Biochemist: The target is 4a-hydroxytetrahydrobiopterin dehydratase from Exiguobacterium: MARLNEYEVEERLERLQDWSVVDDEIVRTYTLASFPAALDFVQEVGSVAENLNHHPRIVIDYKNVTLAATTHDENGLTEKDFQLAEACDAI

The starting nanobody, numbered sequentially along its chain, is: QLQLVESGGGLVQAGGSMRLSCAASGTTSINSMGWHRQAPGKQRELVAKITKYLIDYDDSVKGRFTISRDNTKNTVYLQMNSLKVEDTAVYYCAAYRLENFPSVYWGQGTQVTVSS

Structural biologist: Every structure and binding outcome here is a computed prediction, not a measurement.

Biochemist: Would Y53I in the binder tighten or loosen its grip on the target?

Structural biologist: Loosen it, by prediction. Y53, in CDR2, rests against the target's L32, D40, F41, E44 and I91 and hydrogen-bonds to E44. The variant has no reliable pose, but isoleucine lacks both the broad ring and the hydroxyl, which may explain the loss. The starting design remains our baseline.

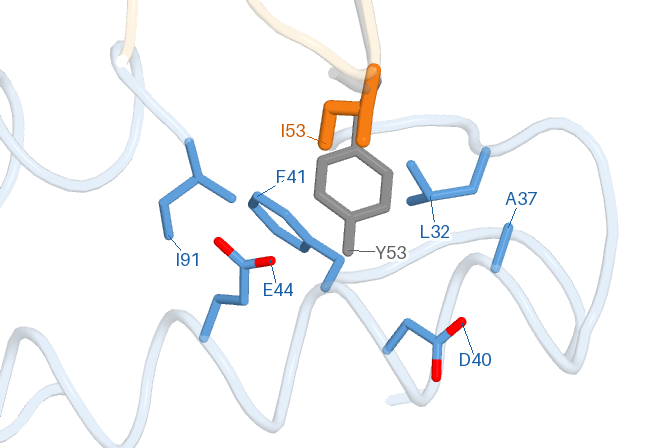
Y53I is shown with the old side chain gray, the new one orange, and target residues including L32, F41 and E44 blue. Each close-up shows one of several predicted models, with close polar atoms joined by dashes; the text goes by what most predictions agree on, which may be fewer bonds.

Biochemist: Does K52S disrupt association with the target?

Structural biologist: Yes, predicted association suffers. In CDR2, K52 forms a salt bridge with target E44 and a backbone-to-backbone hydrogen bond with target I91. Serine's placement is uncertain. It could in principle keep the backbone bond, so the missing charge is the likelier cause.

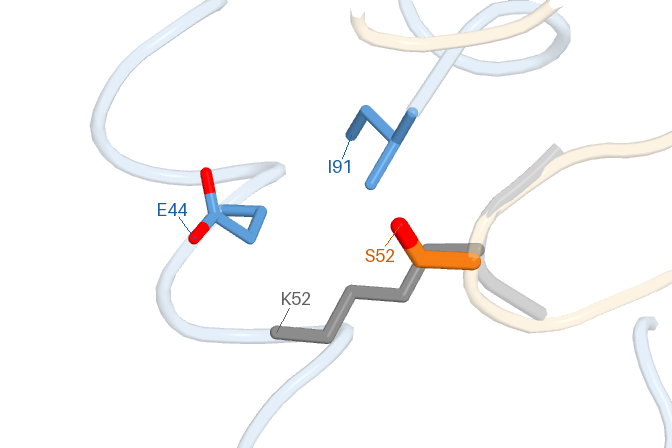
K52S is shown beside target E44 and I91.

Biochemist: Suppose someone swaps in T51R+Y53F. Is that an upgrade for binding?

Structural biologist: No, a predicted downgrade, with no dependable pose. Binder T51 sits against target A90, where arginine may be too bulky, and phenylalanine lacks the hydroxyl that Y53 offers target E44. Either mutation could be responsible.

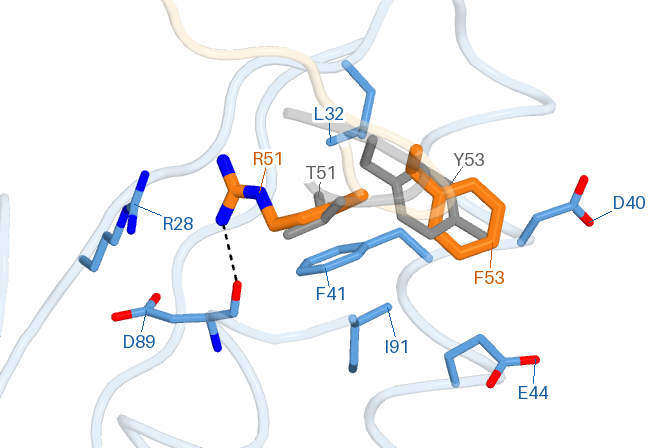
T51R+Y53F appears among target residues including R28, F41, E44 and D89.

Biochemist: What is the expected affinity change for D56L?

Structural biologist: A decrease. D56, in CDR2, touches target Q17 and forms a salt bridge with target R28, though it also lies near the target's like-charged D18. Leucine cannot be placed reliably, but losing the bridge probably outweighs any relief from repulsion.

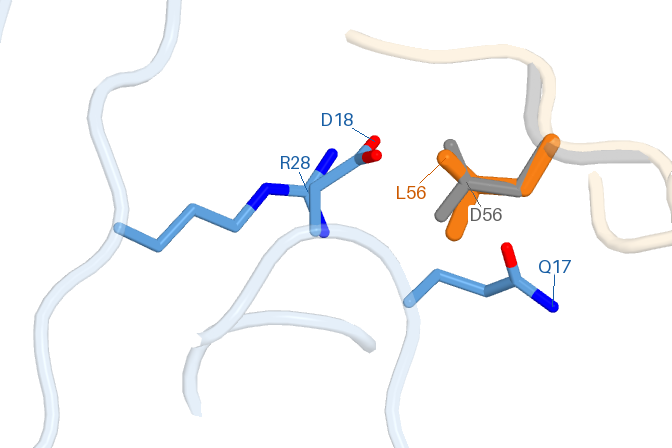
D56L is laid onto the baseline pose beside target Q17, D18 and R28.

Biochemist: Would D56R make the grip tighter or looser?

Structural biologist: Looser, in the prediction. Arginine might suit target D18, but it would also put a positive charge by target R28, the aspartate's former partner. That is an inference, since the new contacts are unresolved.

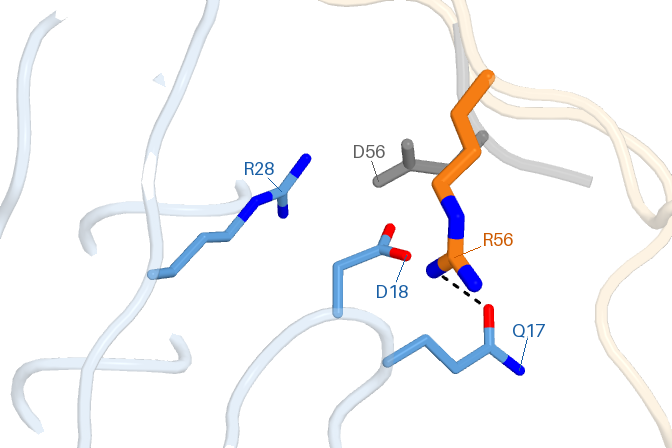
D56R is shown with target Q17, D18 and R28.

Biochemist: Does Y53K interfere with association?

Structural biologist: Yes, modelled association weakens, and no clear pose emerges. Lysine could conceivably pair with target E44, but its flexible chain seems a poor substitute for a ring against target L32, F41 and I91.

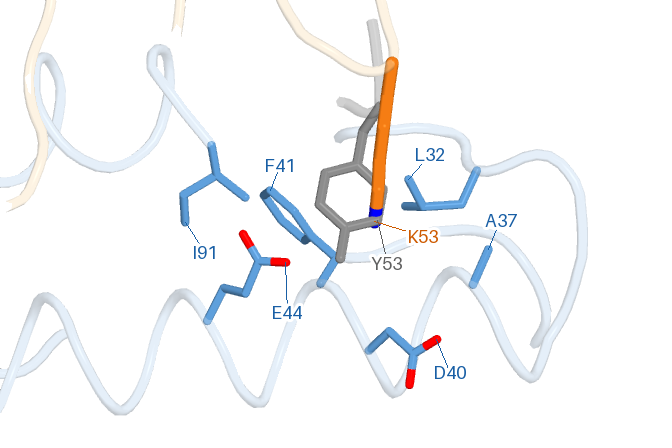
Y53K appears with target residues including L32, F41, E44 and I91.

Biochemist: Would swapping in L98H be an upgrade?

Structural biologist: No, a computed downgrade. L98, in CDR3, lies on a nonpolar patch formed by target A87, A90 and I91. Where histidine would sit is unclear, but its polar ring plausibly matches that surface less well.

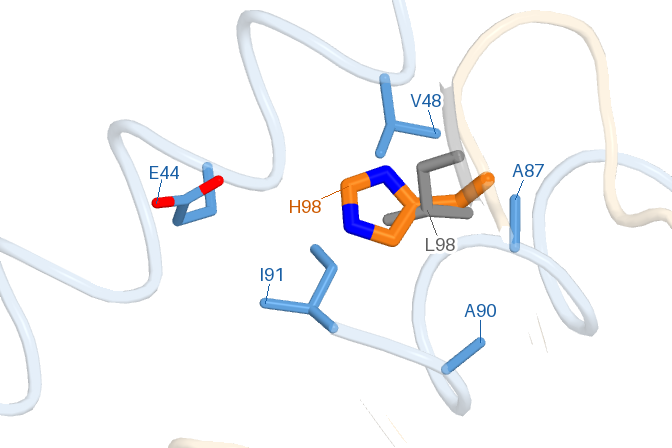
L98H is shown near target V48, A87, A90 and I91.

Biochemist: How is affinity expected to change with N31I?

Structural biologist: It is expected to fall. N31, in CDR1, only grazes target A90, and the variant gives no trustworthy pose, so the contacts do not explain this result.

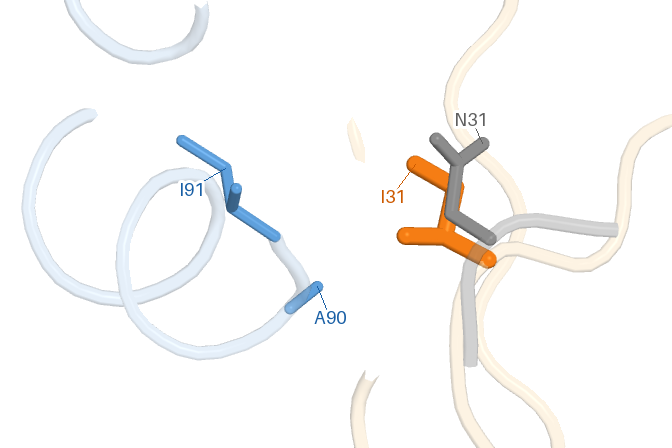
N31I appears beside target A90 and I91.

Biochemist: Would D58R tighten or loosen the hold?

Structural biologist: Tighten it, by prediction, so D58R enters the baseline. Both aspartate and arginine at this CDR2 position merely brush target Q17, so direct contacts offer no explanation. Reversing the charge may improve the electrostatics near the target's acidic D18.

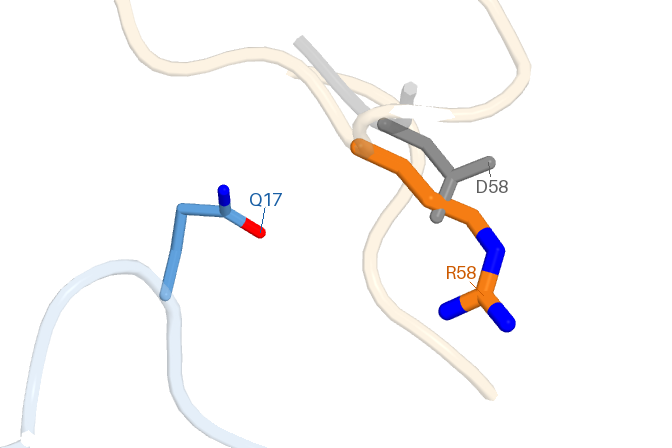
D58R is shown next to target Q17.

Biochemist: Does D56G+Y57N disrupt association?

Structural biologist: Yes, predicted association is far weaker, with no settled pose. Glycine removes the salt bridge from binder D56 to target R28 and may make CDR2 floppier. Binder Y57 has only glancing contact with target Q17, but its replacement could contribute too.

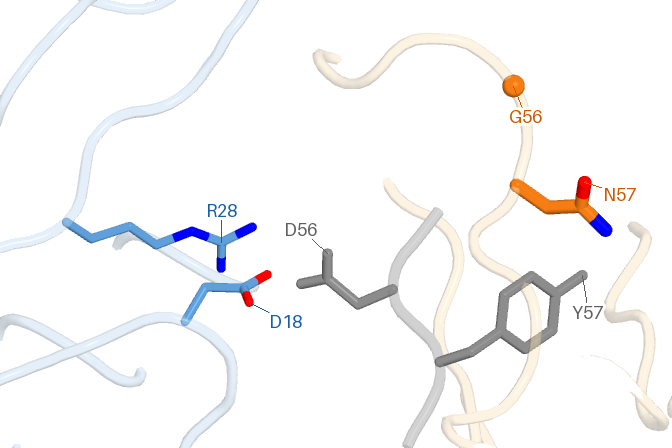
D56G+Y57N is laid onto the baseline pose near target D18 and R28.

Biochemist: Suppose someone puts in S32D+Y53I. Is that an upgrade?

Structural biologist: No, a large predicted downgrade, and the binder cannot be placed with confidence. S32, in CDR1, hydrogen-bonds to the backbone of target A90, and aspartate lacks its hydroxyl donor. Isoleucine again removes the ring at binder position 53. How the damage divides is unknown.

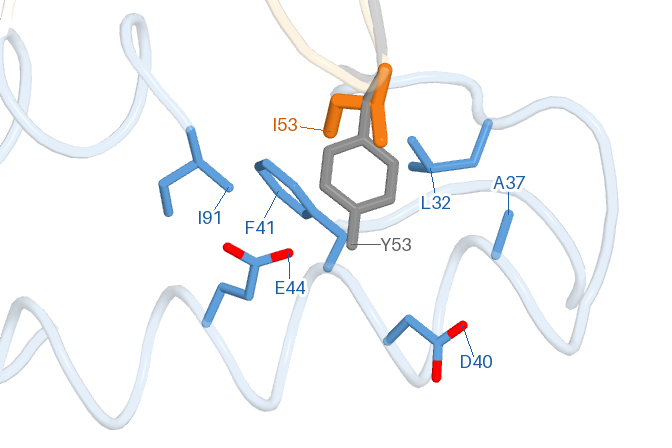
Y53I, from the variant laid onto the baseline pose, appears near target L32, F41 and E44.

Biochemist: What affinity change is expected for Y53M+R58Q?

Structural biologist: A large decrease. Methionine is hydrophobic, but lacks tyrosine's flat face and its hydroxyl for target E44. Glutamine removes the favored arginine near target Q17. The new contacts are uncertain, and neither mutation can be singled out.

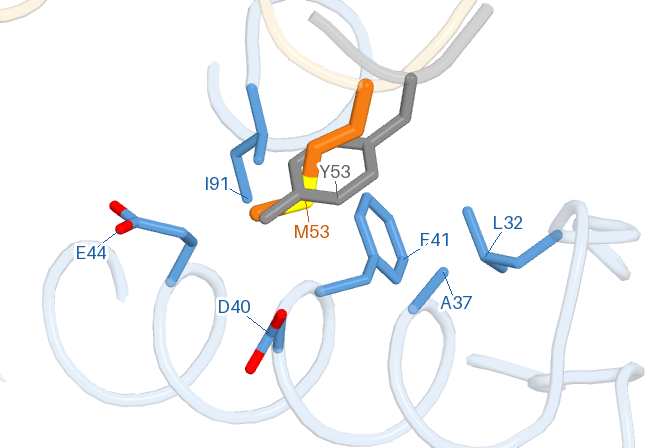
Y53M is shown with target residues including L32, F41, E44 and I91.

Biochemist: Would L98Y strengthen or weaken the grip?

Structural biologist: Weaken it greatly, according to the prediction, leaving no credible pose. Together with the histidine result, this suggests that the patch at target A87, A90 and I91 suits an aliphatic side chain better than a rigid ring bearing polar atoms.

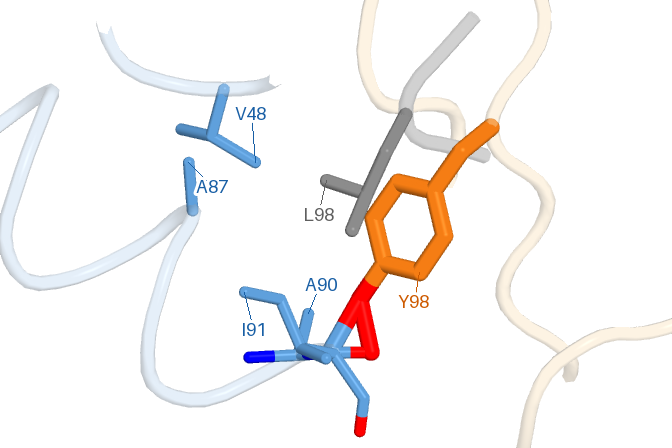
L98Y appears beside target V48, A87, A90 and I91.

Biochemist: Does P102L disrupt association?

Structural biologist: No, predicted association improves, and P102L joins D58R in the baseline. The CDR3 proline touches target L52 and A87, whereas leucine lies against E86 and A87 on a target helix. Elsewhere, binder E99 gains a backbone hydrogen bond to target N51, although binder D59 comes near the like-charged target D18. Releasing proline's backbone constraint may let the loop settle better.

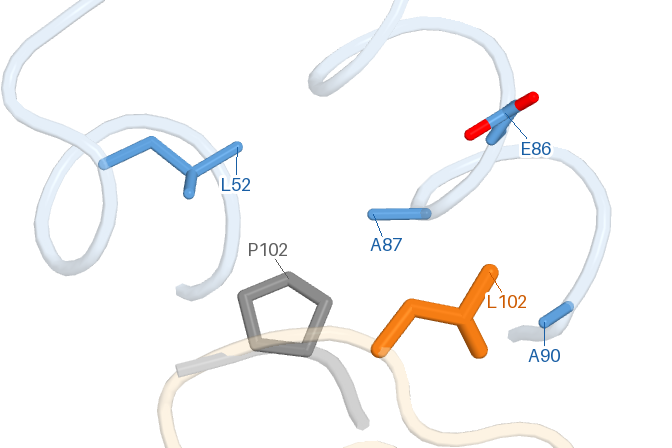
P102L is shown with target L52, E86, A87 and A90.

Biochemist: Would substituting D56Q be an upgrade?

Structural biologist: No, a modelled downgrade. Glutamine leans on target Q17, hydrogen-bonds to its backbone and avoids the repulsion from target D18, but the salt bridge to target R28 is gone. That charge pair appears to be worth more, consistent with the other replacements here.

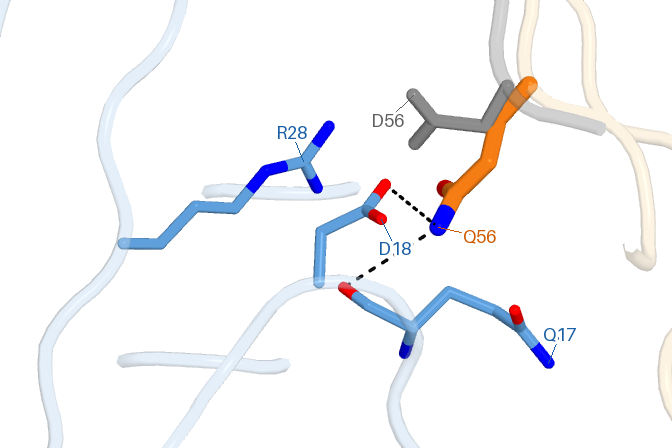
D56Q appears with target Q17, D18 and R28.

Biochemist: What is the expected affinity change for Y53K on this baseline?

Structural biologist: A large decrease. Lysine does form a salt bridge with target E44 and still touches target L32 and F41, but it loses tyrosine's packing against D40, E44 and I91. Covering this surface seems to matter more than matching its charge.

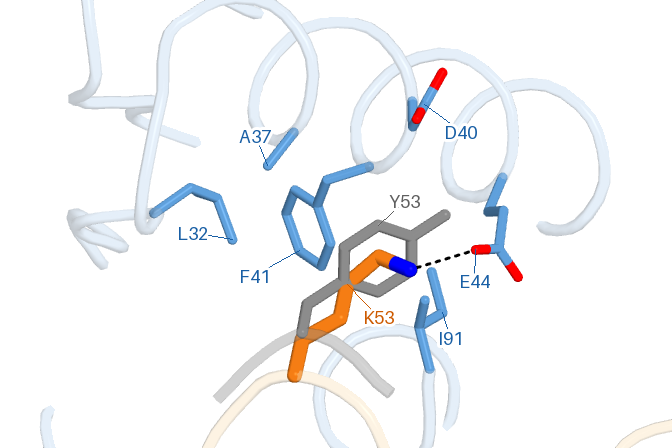
Y53K is shown among target L32, D40, F41, E44 and I91.

Biochemist: Would L54S+L98Y tighten or loosen the grip?

Structural biologist: Loosen it sharply, by prediction, with the bound arrangement unresolved. In the baseline, binder L54 rests on target Y30, and binder L98 on target A87 and I91. L98Y alone is very damaging on the previous baseline and could suffice here, so the cost of the small, polar serine is unknown.

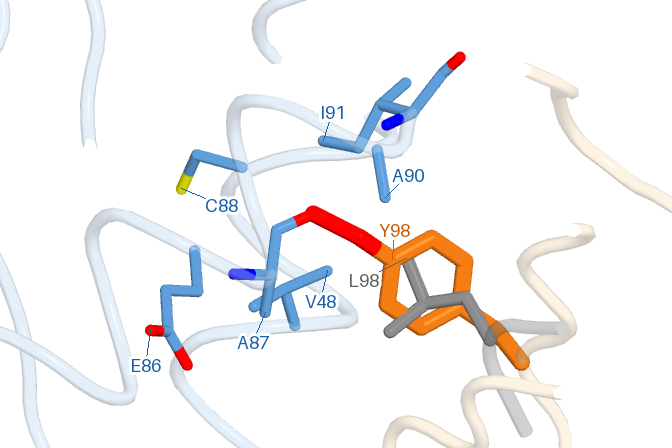
L98Y appears near target residues including A87, A90 and I91.

Biochemist: Does N100Y disturb association?

Structural biologist: No, computed association is about the same, so the baseline keeps N100. This CDR3 asparagine skims target N51 and L52. Tyrosine packs against N51, but binder T51 loses a hydrogen bond to the backbone of target I91, and binder E99 loses its backbone bond to N51. The gain and losses may cancel.

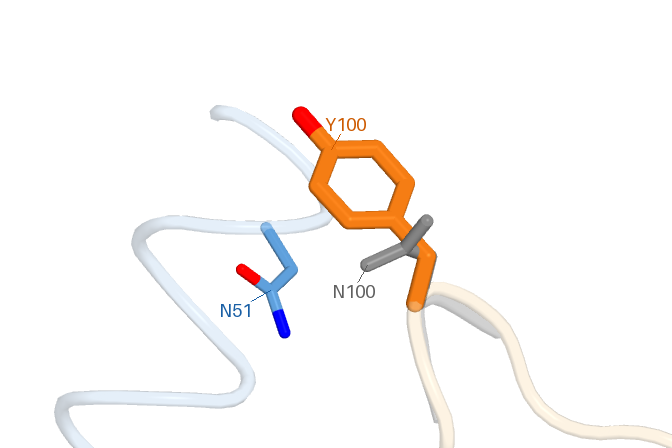
N100Y is shown beside target N51.

Biochemist: Suppose someone swaps in L54I+F101G. Is that an upgrade?

Structural biologist: Yes, a predicted upgrade, and both mutations are kept. Isoleucine preserves leucine's hydrophobic contact with Y30 on a target strand. In CDR3, F101 has no steady target contact, and glycine only just reaches target L52. A better fit on Y30 or a freer loop could help, but the contacts do not settle it, and neither mutation earns the credit alone.

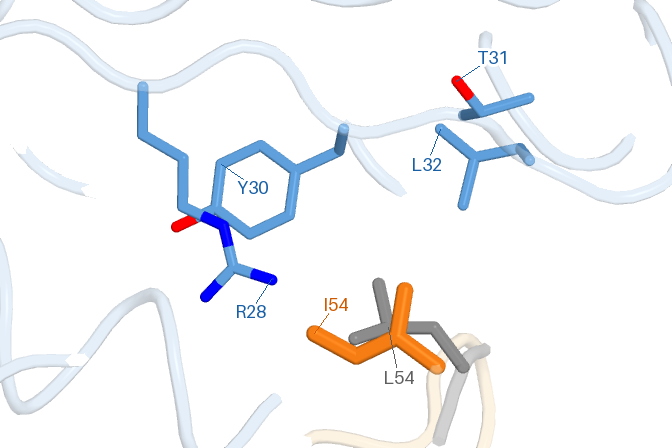
L54I appears with target R28, Y30, T31 and L32.

Biochemist: Which design comes out best overall?

Structural biologist: The one carrying L54I+D58R+F101G+P102L. Its predicted binding is far better than the starting design's, and its interface is confidently modelled. Its sequence is: QLQLVESGGGLVQAGGSMRLSCAASGTTSINSMGWHRQAPGKQRELVAKITKYIIDYRDSVKGRFTISRDNTKNTVYLQMNSLKVEDTAVYYCAAYRLENGLSVYWGQGTQVTVSS

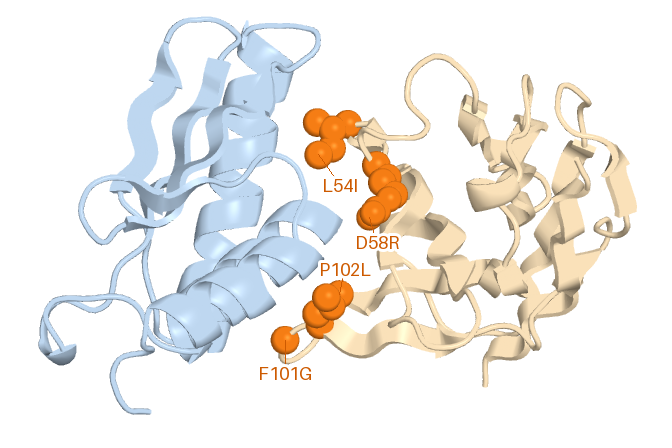
The whole final complex shows the target in pale blue and the binder in pale orange, with side chains that differ from the start as orange spheres.

Biochemist: So what does this target want from a binder?

Structural biologist: In CDR2, the predictions favor tyrosine at 53, covering the target surface around L32, F41 and I91 and hydrogen-bonding to E44. They favor aspartate at 56 for target R28, despite the acidic residues nearby, a branched hydrophobic residue at 54 for target Y30, and arginine over aspartate at 58. Lysine also fares better than serine at 52, although its starting contacts are not among those of the final interface.

Around the target's C-terminal end, the preferred design keeps small hydroxyl residues, S32 and T51, which bond to the backbone of target A90 and I91 respectively, while binder Y96 rests on A90. Leucine is favored at both 98 and 102, against the target helix bearing A87. Glycine at 101 is supported only in combination with I54.

The predictions argue against nonaromatic residues at 53, removing the negative charge at 56, histidine or tyrosine at 98, and isoleucine at 31. They also caution against trading established contacts for a new one, as D56Q and Y53K each gain a polar interaction yet lose predicted affinity.